Shaping a small helical binder for a phage tail terminator protein

The site on this phage tail terminator protein from Avibacterium poses a problem of mixed chemistry. Aromatic and aliphatic side chains lie among charged groups and exposed backbone, so a binder must cover greasy surface without stranding polar atoms. All structures and binding effects here are model predictions, not experimental findings.

The target sequence: MNIHNDIRKEVLSLLENNLEGIGRYSNGVPRIADLDADLPLVAVFIDDANADQSVIGYQEWHAGLNIVSYLPFEAGEDGLDTLSEKIYNLILKHAFENLSIKFARSYDYDFDTTSNVWISSAIAFDITYKFEQINNFKE

The starting binder, 77 residues long: GEKEERFAKFQARFLRRKGMRVLRKLEREFRDDPEAMREIGRLARALEYAYETGDGDDFNEFFEAAREVRAEFKRRQ

The predicted pose of the binder on its target:
């Protein structure tokens, strides 16, 4: 749905305008990484979405917004926490046009202990947004 | 390349957990609808394929397909 792309783009724009030193932003789950150019990497994706019908011809949607940061392994938890706190605060303080933030659902670390190349963290937000049907019944 | 494949494997654990959460939500919502449950079974196989490849494109396809299945069977209720 185009609204999900609009949401991801709005979130990415906020992050791009306020974070420094990011090698690449990904609209959705990243497909390819180049260590020399792409780290730090910040990805924004939506894991599920569902609608509640609250008014005929009008739907309120609920989704999980995921913001994932990837850093070199040597950055450690301190590096992830510093970047994640900036992202968390930017998201919660911003007045978005296309979505409303309900709350942060989870914060997850992941460490590549097999090859010691990457670390990551993910913040998942529960979000809401509205989607109007064309040909609204109230007309 | 080898770097892209290693990165894909690194992120695959996390993405599979997110995919499994989506599948569990679908199962709870549609457990009384045999056609929906068959489609959820196809989604489960797609998630395992994405996990095996570790490819971000396969995961993005899974998440898109899961949203489409939900929308389709929700409309039919």
């Amino acid at each position: 749905m185009n609204i999900h792309n609009d949401i991801r783009k709005e979130v990415l724009s906020l992050l791009e305008n306020n974070l420094e030193g990011i090698g690449r932003y990904s609209n959705g789950v990243p497909r390819i990484a180049d260590l020399d150019a792409d780290l730090p990497l910040v990805a924004v994706f939506i894991d599920d979405a569902n609608a509640d019908q609250s008014v005929i011809g009008y739907q309120e949607w609920h989704a999980g917004l995921n913001i994932v940061s990837y850093l070199p392994f040597e950055a450690g938890e301190d590096g992830l926490d510093t970047l994640s706190e900036k992202i968390y605060n930017l998201i919660l303080k911003h007045a978005f046009e296309n979505l409303s933030i309900k709350f942060a659902r989870s914060y997850d670390y992941d460490f590549d202990t097999t090859s010691n190349v990457w670390i990551s963290s993910a913040i998942a937000f529960d979000i809401t947004y509205k989607f109007e049907q064309i040909n609204n019944f109230k007309e | 390349g080898e770097k892209e494949e290693r990165f894909a494997k690194f992120q695959a654990r996390f993405l599979r957990r997110k995919g499994m959460r989506v599948l569990r939500k679908l199962e709870r919502e549609f457990r009384d609808d045999p056609e929906a449950m068959r489609e959820i079974g196809r989604l489960a196989r797609a998630l395992e394929y994405a996990y095996e490849t570790g490819d971000g494109d396969d995961f993005n396809e899974f998440f898109e397909a899961a949203r489409e299945v939900r929308a389709e069977f929700k409309r039919r209720q």

Each trial makes substitutions in the binder and is compared with the working design, the best one so far.

1. This trial changes Arg24 to Glu, Tyr51 to Lys and Arg67 to Tyr. Only Arg67 has a steady contact, a hydrogen bond from helix 3 to the backbone of target Ile46. Would binding suffer? No, it is predicted to improve, and all three substitutions enter the working design. Tyr67 packs against target Met1, His4, Ala49 and Trp61, while Glu24 and Lys51 find no lasting partner. The ring's broader packing is a plausible cause, though it is not tested alone.

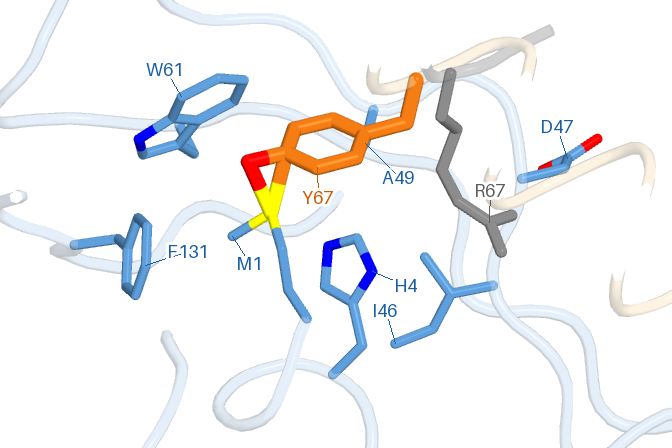
Arg67 to Tyr near target Met1, His4, Ile46, Ala49 and Trp61, with the old side chain gray, the new one orange and target residues blue. The close-ups each come from a single predicted structure, whose polar contacts are dashed; some don't hold up in repeat predictions, and the text doesn't count them.

2. Take Phe7 to Tyr, Asp55 to Glu and Glu64 to Asp. Phe7, in helix 1, rests on target Leu35, Tyr70 and Trp118; loop residue Asp55 hydrogen-bonds to the backbone of target Ile32, and Glu64 to target Met1 and His4. Is this a gain or a loss? Seemingly a loss, and the variant has no reliably predicted placement. Even conservative substitutions may spoil hydrogen-bond distances or bury a hydroxyl, but their effects cannot be separated here.

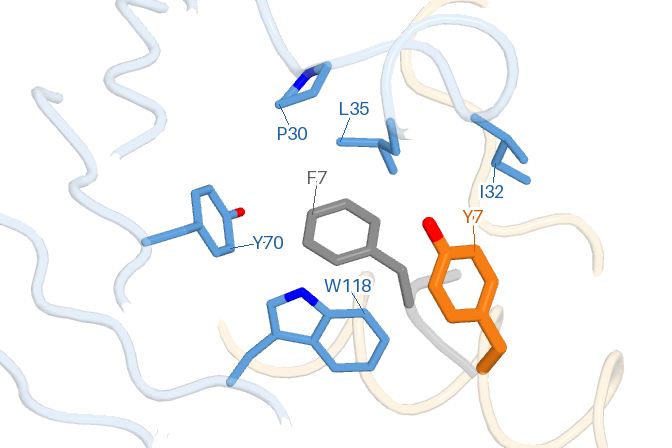
Phe7 to Tyr, laid onto the earlier design's pose, near target Leu35, Tyr70 and Trp118.

3. Lys18, in helix 1, hydrogen-bonds to target Asn66 and lies near the similarly charged target Arg105. How would binding shift with Lys18 to Gly? It would likely weaken greatly, and no dependable arrangement emerges. Glycine removes the hydrogen bond and tends to loosen helices, which probably outweighs any relief from repulsion.

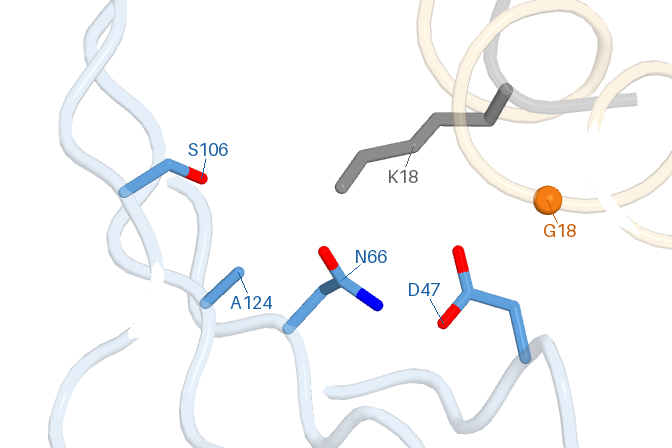
Lys18 to Gly near target Asp47 and Asn66.

4. Consider Leu15 to Arg, Phe59 to Ile and Ala71 to Leu. Leu15 lies against target Val29 and Phe45, Phe59 against target Val29, and Ala71 against target Trp61. Would the binder bind better or worse? Much worse, by prediction, with its position left uncertain. A charge on the nonpolar patch is one suspect, though reshaping the other two contacts could also hurt.

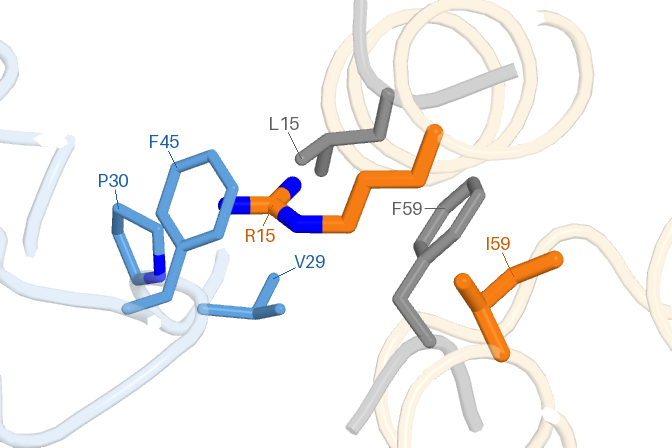
Leu15 to Arg and Phe59 to Ile near target Val29, Pro30 and Phe45.

5. Gly56, in helix 3, makes a backbone-to-backbone hydrogen bond with target Pro30. How would Gly56 to Thr change engagement? It weakens predicted engagement, and the complex cannot be modelled with confidence. So close an approach may leave no room for a branched side chain.

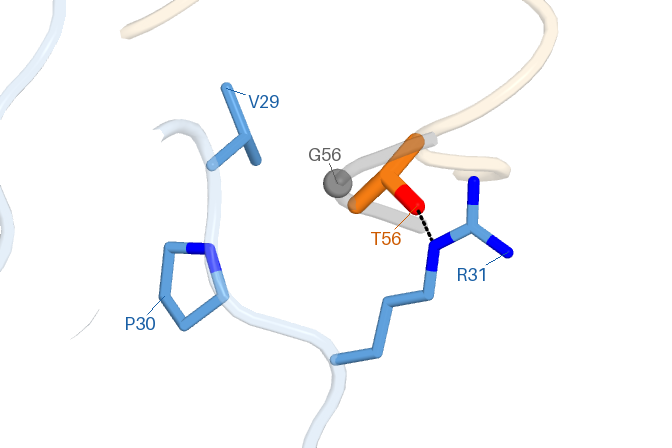
Gly56 to Thr near target Val29, Pro30 and Arg31.

6. This trial combines Phe7 to Tyr, Phe10 to Gln and Leu15 to Ser. Phe7 and Leu15 cover the nonpolar residues already described, and Phe10 spreads across target Tyr70, Asp110 to Asp112 and Trp118 to Ser120. Would binding suffer? Yes, severely in the prediction, which yields no trustworthy placement. Making three hydrophobic contacts more polar at once probably undermines helix 1's grip.

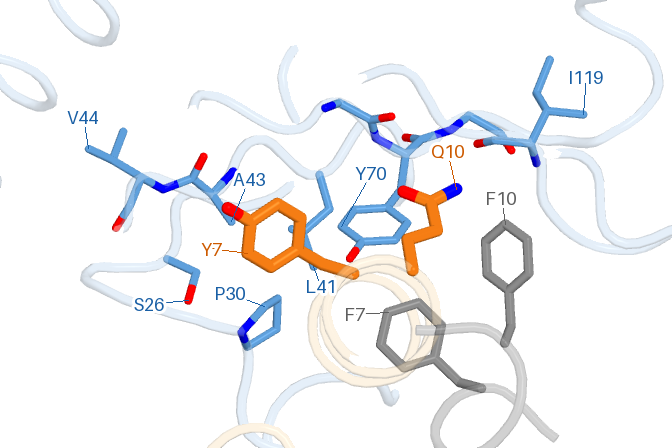
Phe10 to Gln and Phe7 to Tyr, laid onto the earlier design's pose, with target Pro30, Tyr70 and Ile119 among the residues drawn.

7. Now take Phe7 to Tyr, Phe10 to Glu and Gly54 to Met. Both phenylalanines pack on target Tyr70 and Trp118, while Gly54, in a loop, only grazes target Ile32. Gain or loss? Seemingly a large loss, with no secure binding mode predicted. Glu10 could be repelled by target Asp110 and Asp112, although the other substitutions may contribute.

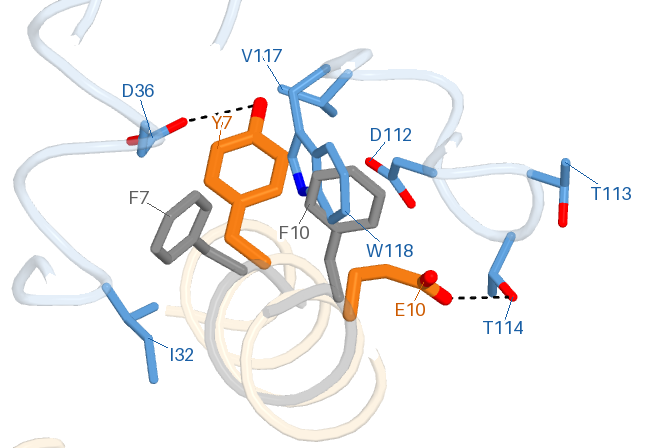
Phe10 to Glu and Phe7 to Tyr, with target Ile32, Asp112 and Trp118 among the residues drawn.

8. Leu15 sits on target Val29 and Phe45. How would binding shift if the binder took on Leu15 to Met? It would probably strengthen greatly, and Met15 joins the working design. It keeps both partners, while binder Lys18 gains a salt bridge to target Asp47. A flexible, unbranched hydrophobe may fit this patch better, though the contacts only partly explain so large an effect.

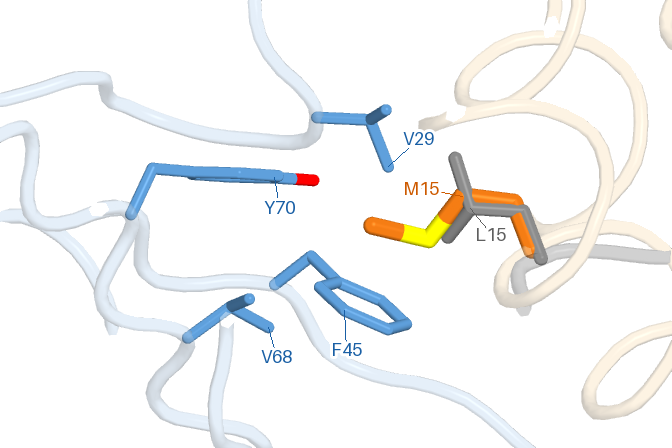
Leu15 to Met near target Val29, Phe45, Val68 and Tyr70.

9. Lys9, in helix 1, has no lasting contact with the target. Would the binder bind better or worse after Lys9 to Gln? Neither; predicted binding is similar, so Lys9 stays. Gln9 also lacks a partner, which probably explains the indifference.

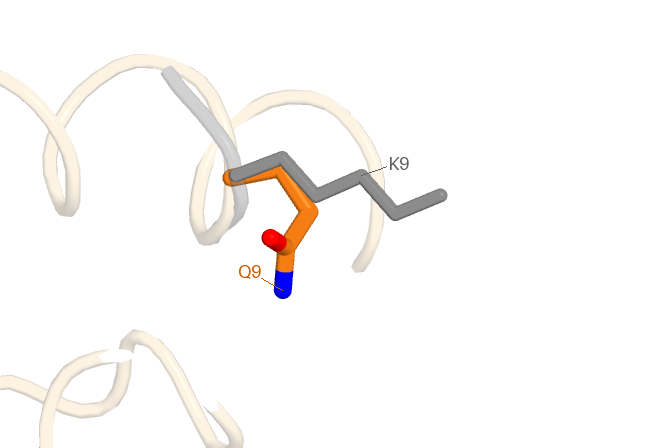
Lys9 to Gln, with no target residue close enough to be drawn.

10. Consider Phe10 to Tyr, Asp55 to Glu and Tyr67 to His. Phe10 covers the surface around target Trp118, Asp55 holds target Ile32, and Tyr67 touches target Met1, His4, Ala49 and Trp61. How would engagement change? It weakens sharply in the model. Tyr10 hydrogen-bonds to target Ser120 but loses Phe111, Asp112 and Ile119. Glu55 trades target Ile32 for a salt bridge to Arg31, and His67 reaches target Asp47 but leaves Met1 and Trp61. The new polar contacts apparently fail to repay the lost packing.

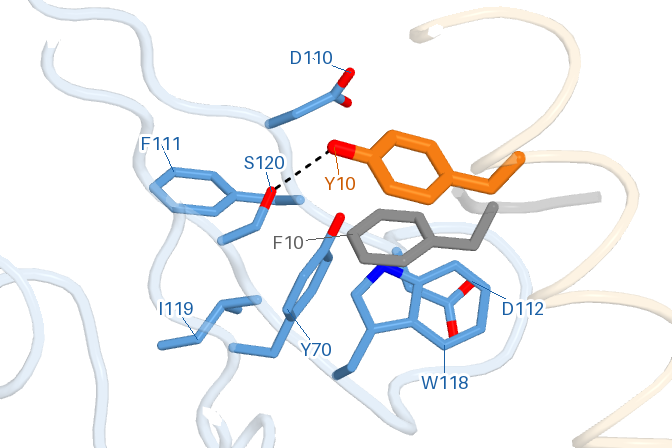
Phe10 to Tyr near target Tyr70, Asp110, Trp118 and Ser120.

11. Phe14, in helix 1, packs against target Phe45 and Ala122. If Phe14 to Lys were made, would binding suffer? No, it is predicted to improve, and Lys14 is carried forward. It forms a salt bridge with target Asp110 and the binder shifts: Lys3 gains target Leu35 and Val117, while Phe7 leaves target Leu35. Pairing with the acid seems worth more than the ring's packing, though the repositioning may also help.

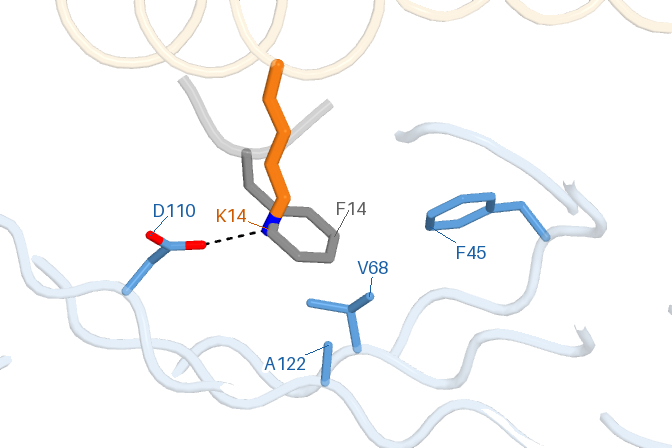
Phe14 to Lys near target Phe45, Asp110 and Ala122.

12. Arg70, in helix 3, hydrogen-bonds to target Asn50 and the Ala49 backbone, and leans on target Trp61. Is Arg70 to Asp a gain or a loss? Seemingly a loss, as modelled. Asp70 keeps target Trp61 and bonds to the Ala51 backbone, but gives up both earlier hydrogen bonds. It probably lacks the reach and donor groups to replace arginine.

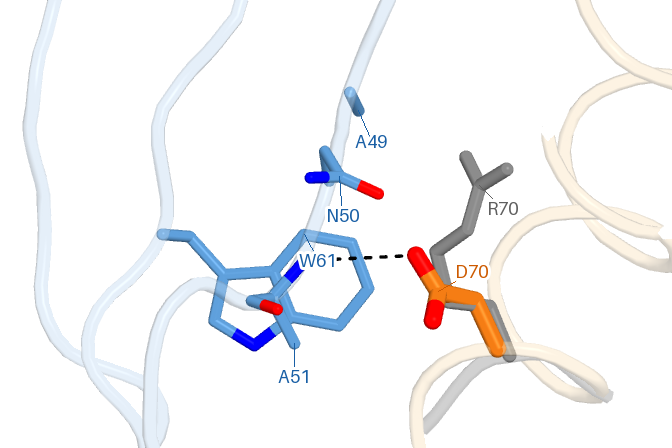
Arg70 to Asp near target Ala49, Asn50, Ala51 and Trp61.

13. Lys74, further along helix 3, rests on target Ala51. How would binding shift with Lys74 to Arg? It would likely weaken a great deal. Arg74 hydrogen-bonds to the backbone of target Ala51, but binder Ala71 loses target Gln59 and Phe131. The bulkier group may pry this end of the helix away.

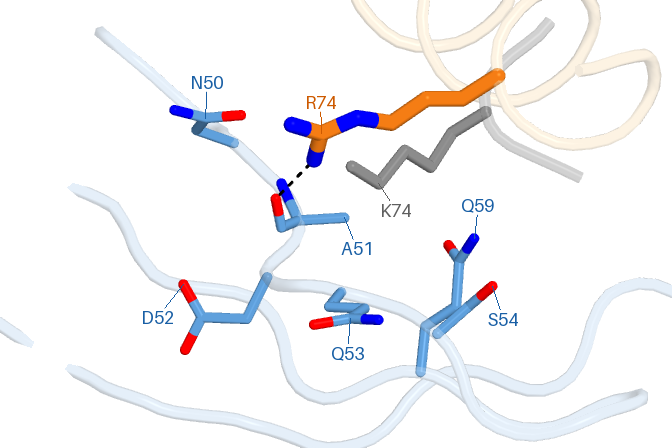
Lys74 to Arg near target Ala51, Gln53 and Gln59.

14. Asn60, in helix 3, packs on target Gly28 and Val29 and hydrogen-bonds to the latter's backbone. Would the binder do better or worse after Asn60 to Pro? Far worse, the prediction suggests. Pro60 makes no steady contact, and binder Gln11 loses target Val29 and its bond to Pro30. Proline cannot donate a hydrogen bond and may also distort the helix.

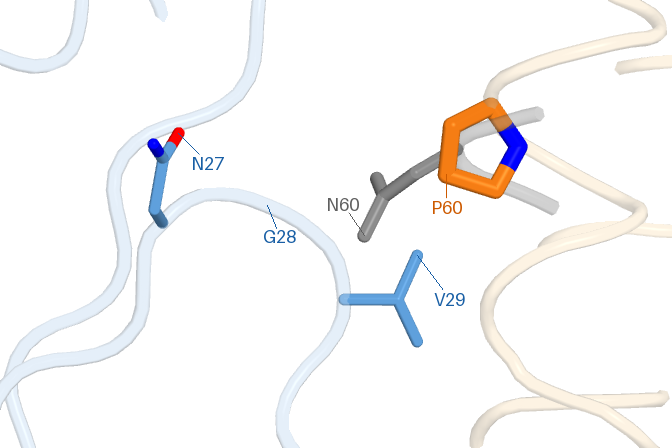
Asn60 to Pro near target Asn27, Gly28 and Val29.

15. Take Arg6 to Val, Phe10 to Arg and Lys25 to Tyr, all in helix 1. Arg6 hydrogen-bonds to target Ser115, Phe10 packs on target Asp110 and Trp118, and Lys25 pairs with target Asp48. How would engagement change? Predicted engagement weakens drastically, and the binder's placement is unresolved. Losing a hydrogen bond, an aromatic contact and a salt bridge together could explain it, with no single culprit identifiable.

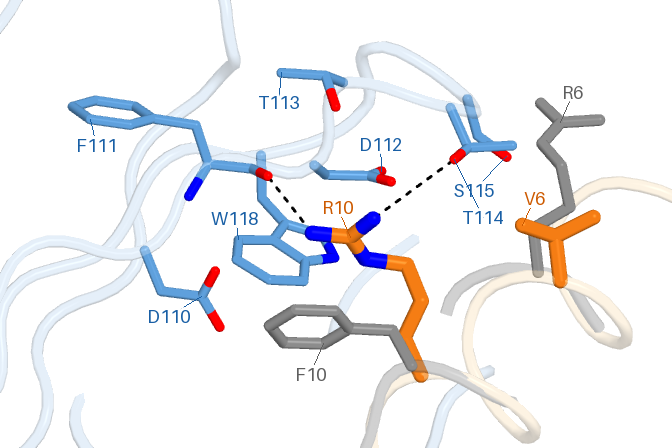
Phe10 to Arg and Arg6 to Val, with target Asp110, Ser115 and Trp118 among the residues drawn.

16. Glu4, early in helix 1, touches target Ala33 to Leu35, bonding to the Leu35 backbone but lying near the like charge of Asp34. Would Glu4 to Lys hurt binding? No, it is expected to hold steady, and Glu4 remains. Lys4 packs on target Ile32 and Asp36 instead, so relieved repulsion may simply offset the lost contacts.

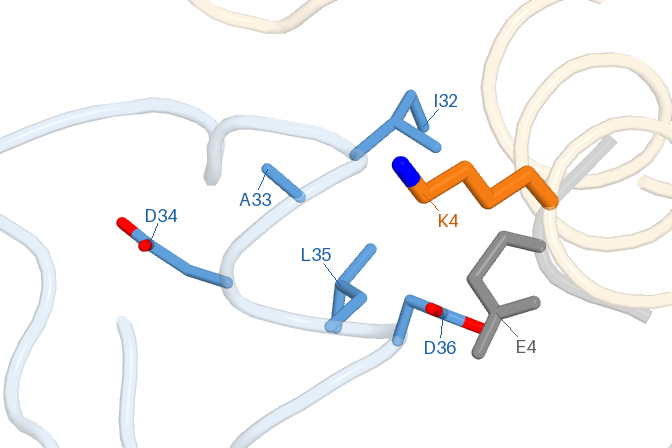
Glu4 to Lys near target Ile32, Asp34, Leu35 and Asp36.

The best design comes from trial 11 and carries Phe14 to Lys, Leu15 to Met, Arg24 to Glu, Tyr51 to Lys and Arg67 to Tyr. It is predicted to bind far better than the start, with a confidently modelled interface.

Its sequence: GEKEERFAKFQARKMRRKGMRVLEKLEREFRDDPEAMREIGRLARALEYAKETGDGDDFNEFFEAAYEVRAEFKRRQ

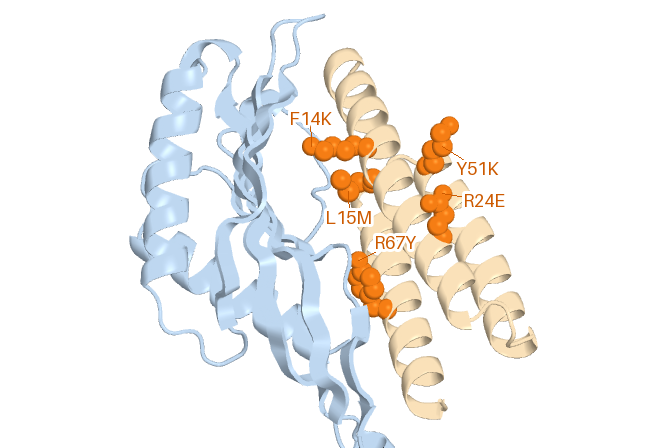
The final complex, with the target pale blue, the binder pale orange and side chains that differ from the start as orange spheres.

Along helix 1, the predictions favor a flexible hydrophobe, Met15, on target Val29 and Phe45, flanked by positive charges: Lys14 for target Asp110, Lys18 and Arg21 for target Asp47, and Lys25 for target Asp48. They also favor keeping Phe7 and Phe10 on target Trp118, although these were replaced only alongside other substitutions. Binder positions 4 and 9 tolerate the changes tried.

Along helix 3, the predictions favor tiny Gly56 and hydrogen-bonding Asn60 beside the target's Gly28 to Pro30 loop, Arg70 at target Asn50, and lysine at 74. Tyr67 on target His4 and Trp61 also appears suitable, though never isolated. They argue against glycine at 18, proline at 60, an acid at 70, extra bulk at 56 or 74, and trading established packing for an added polar contact unless, as with Lys14, the new arrangement as a whole holds up.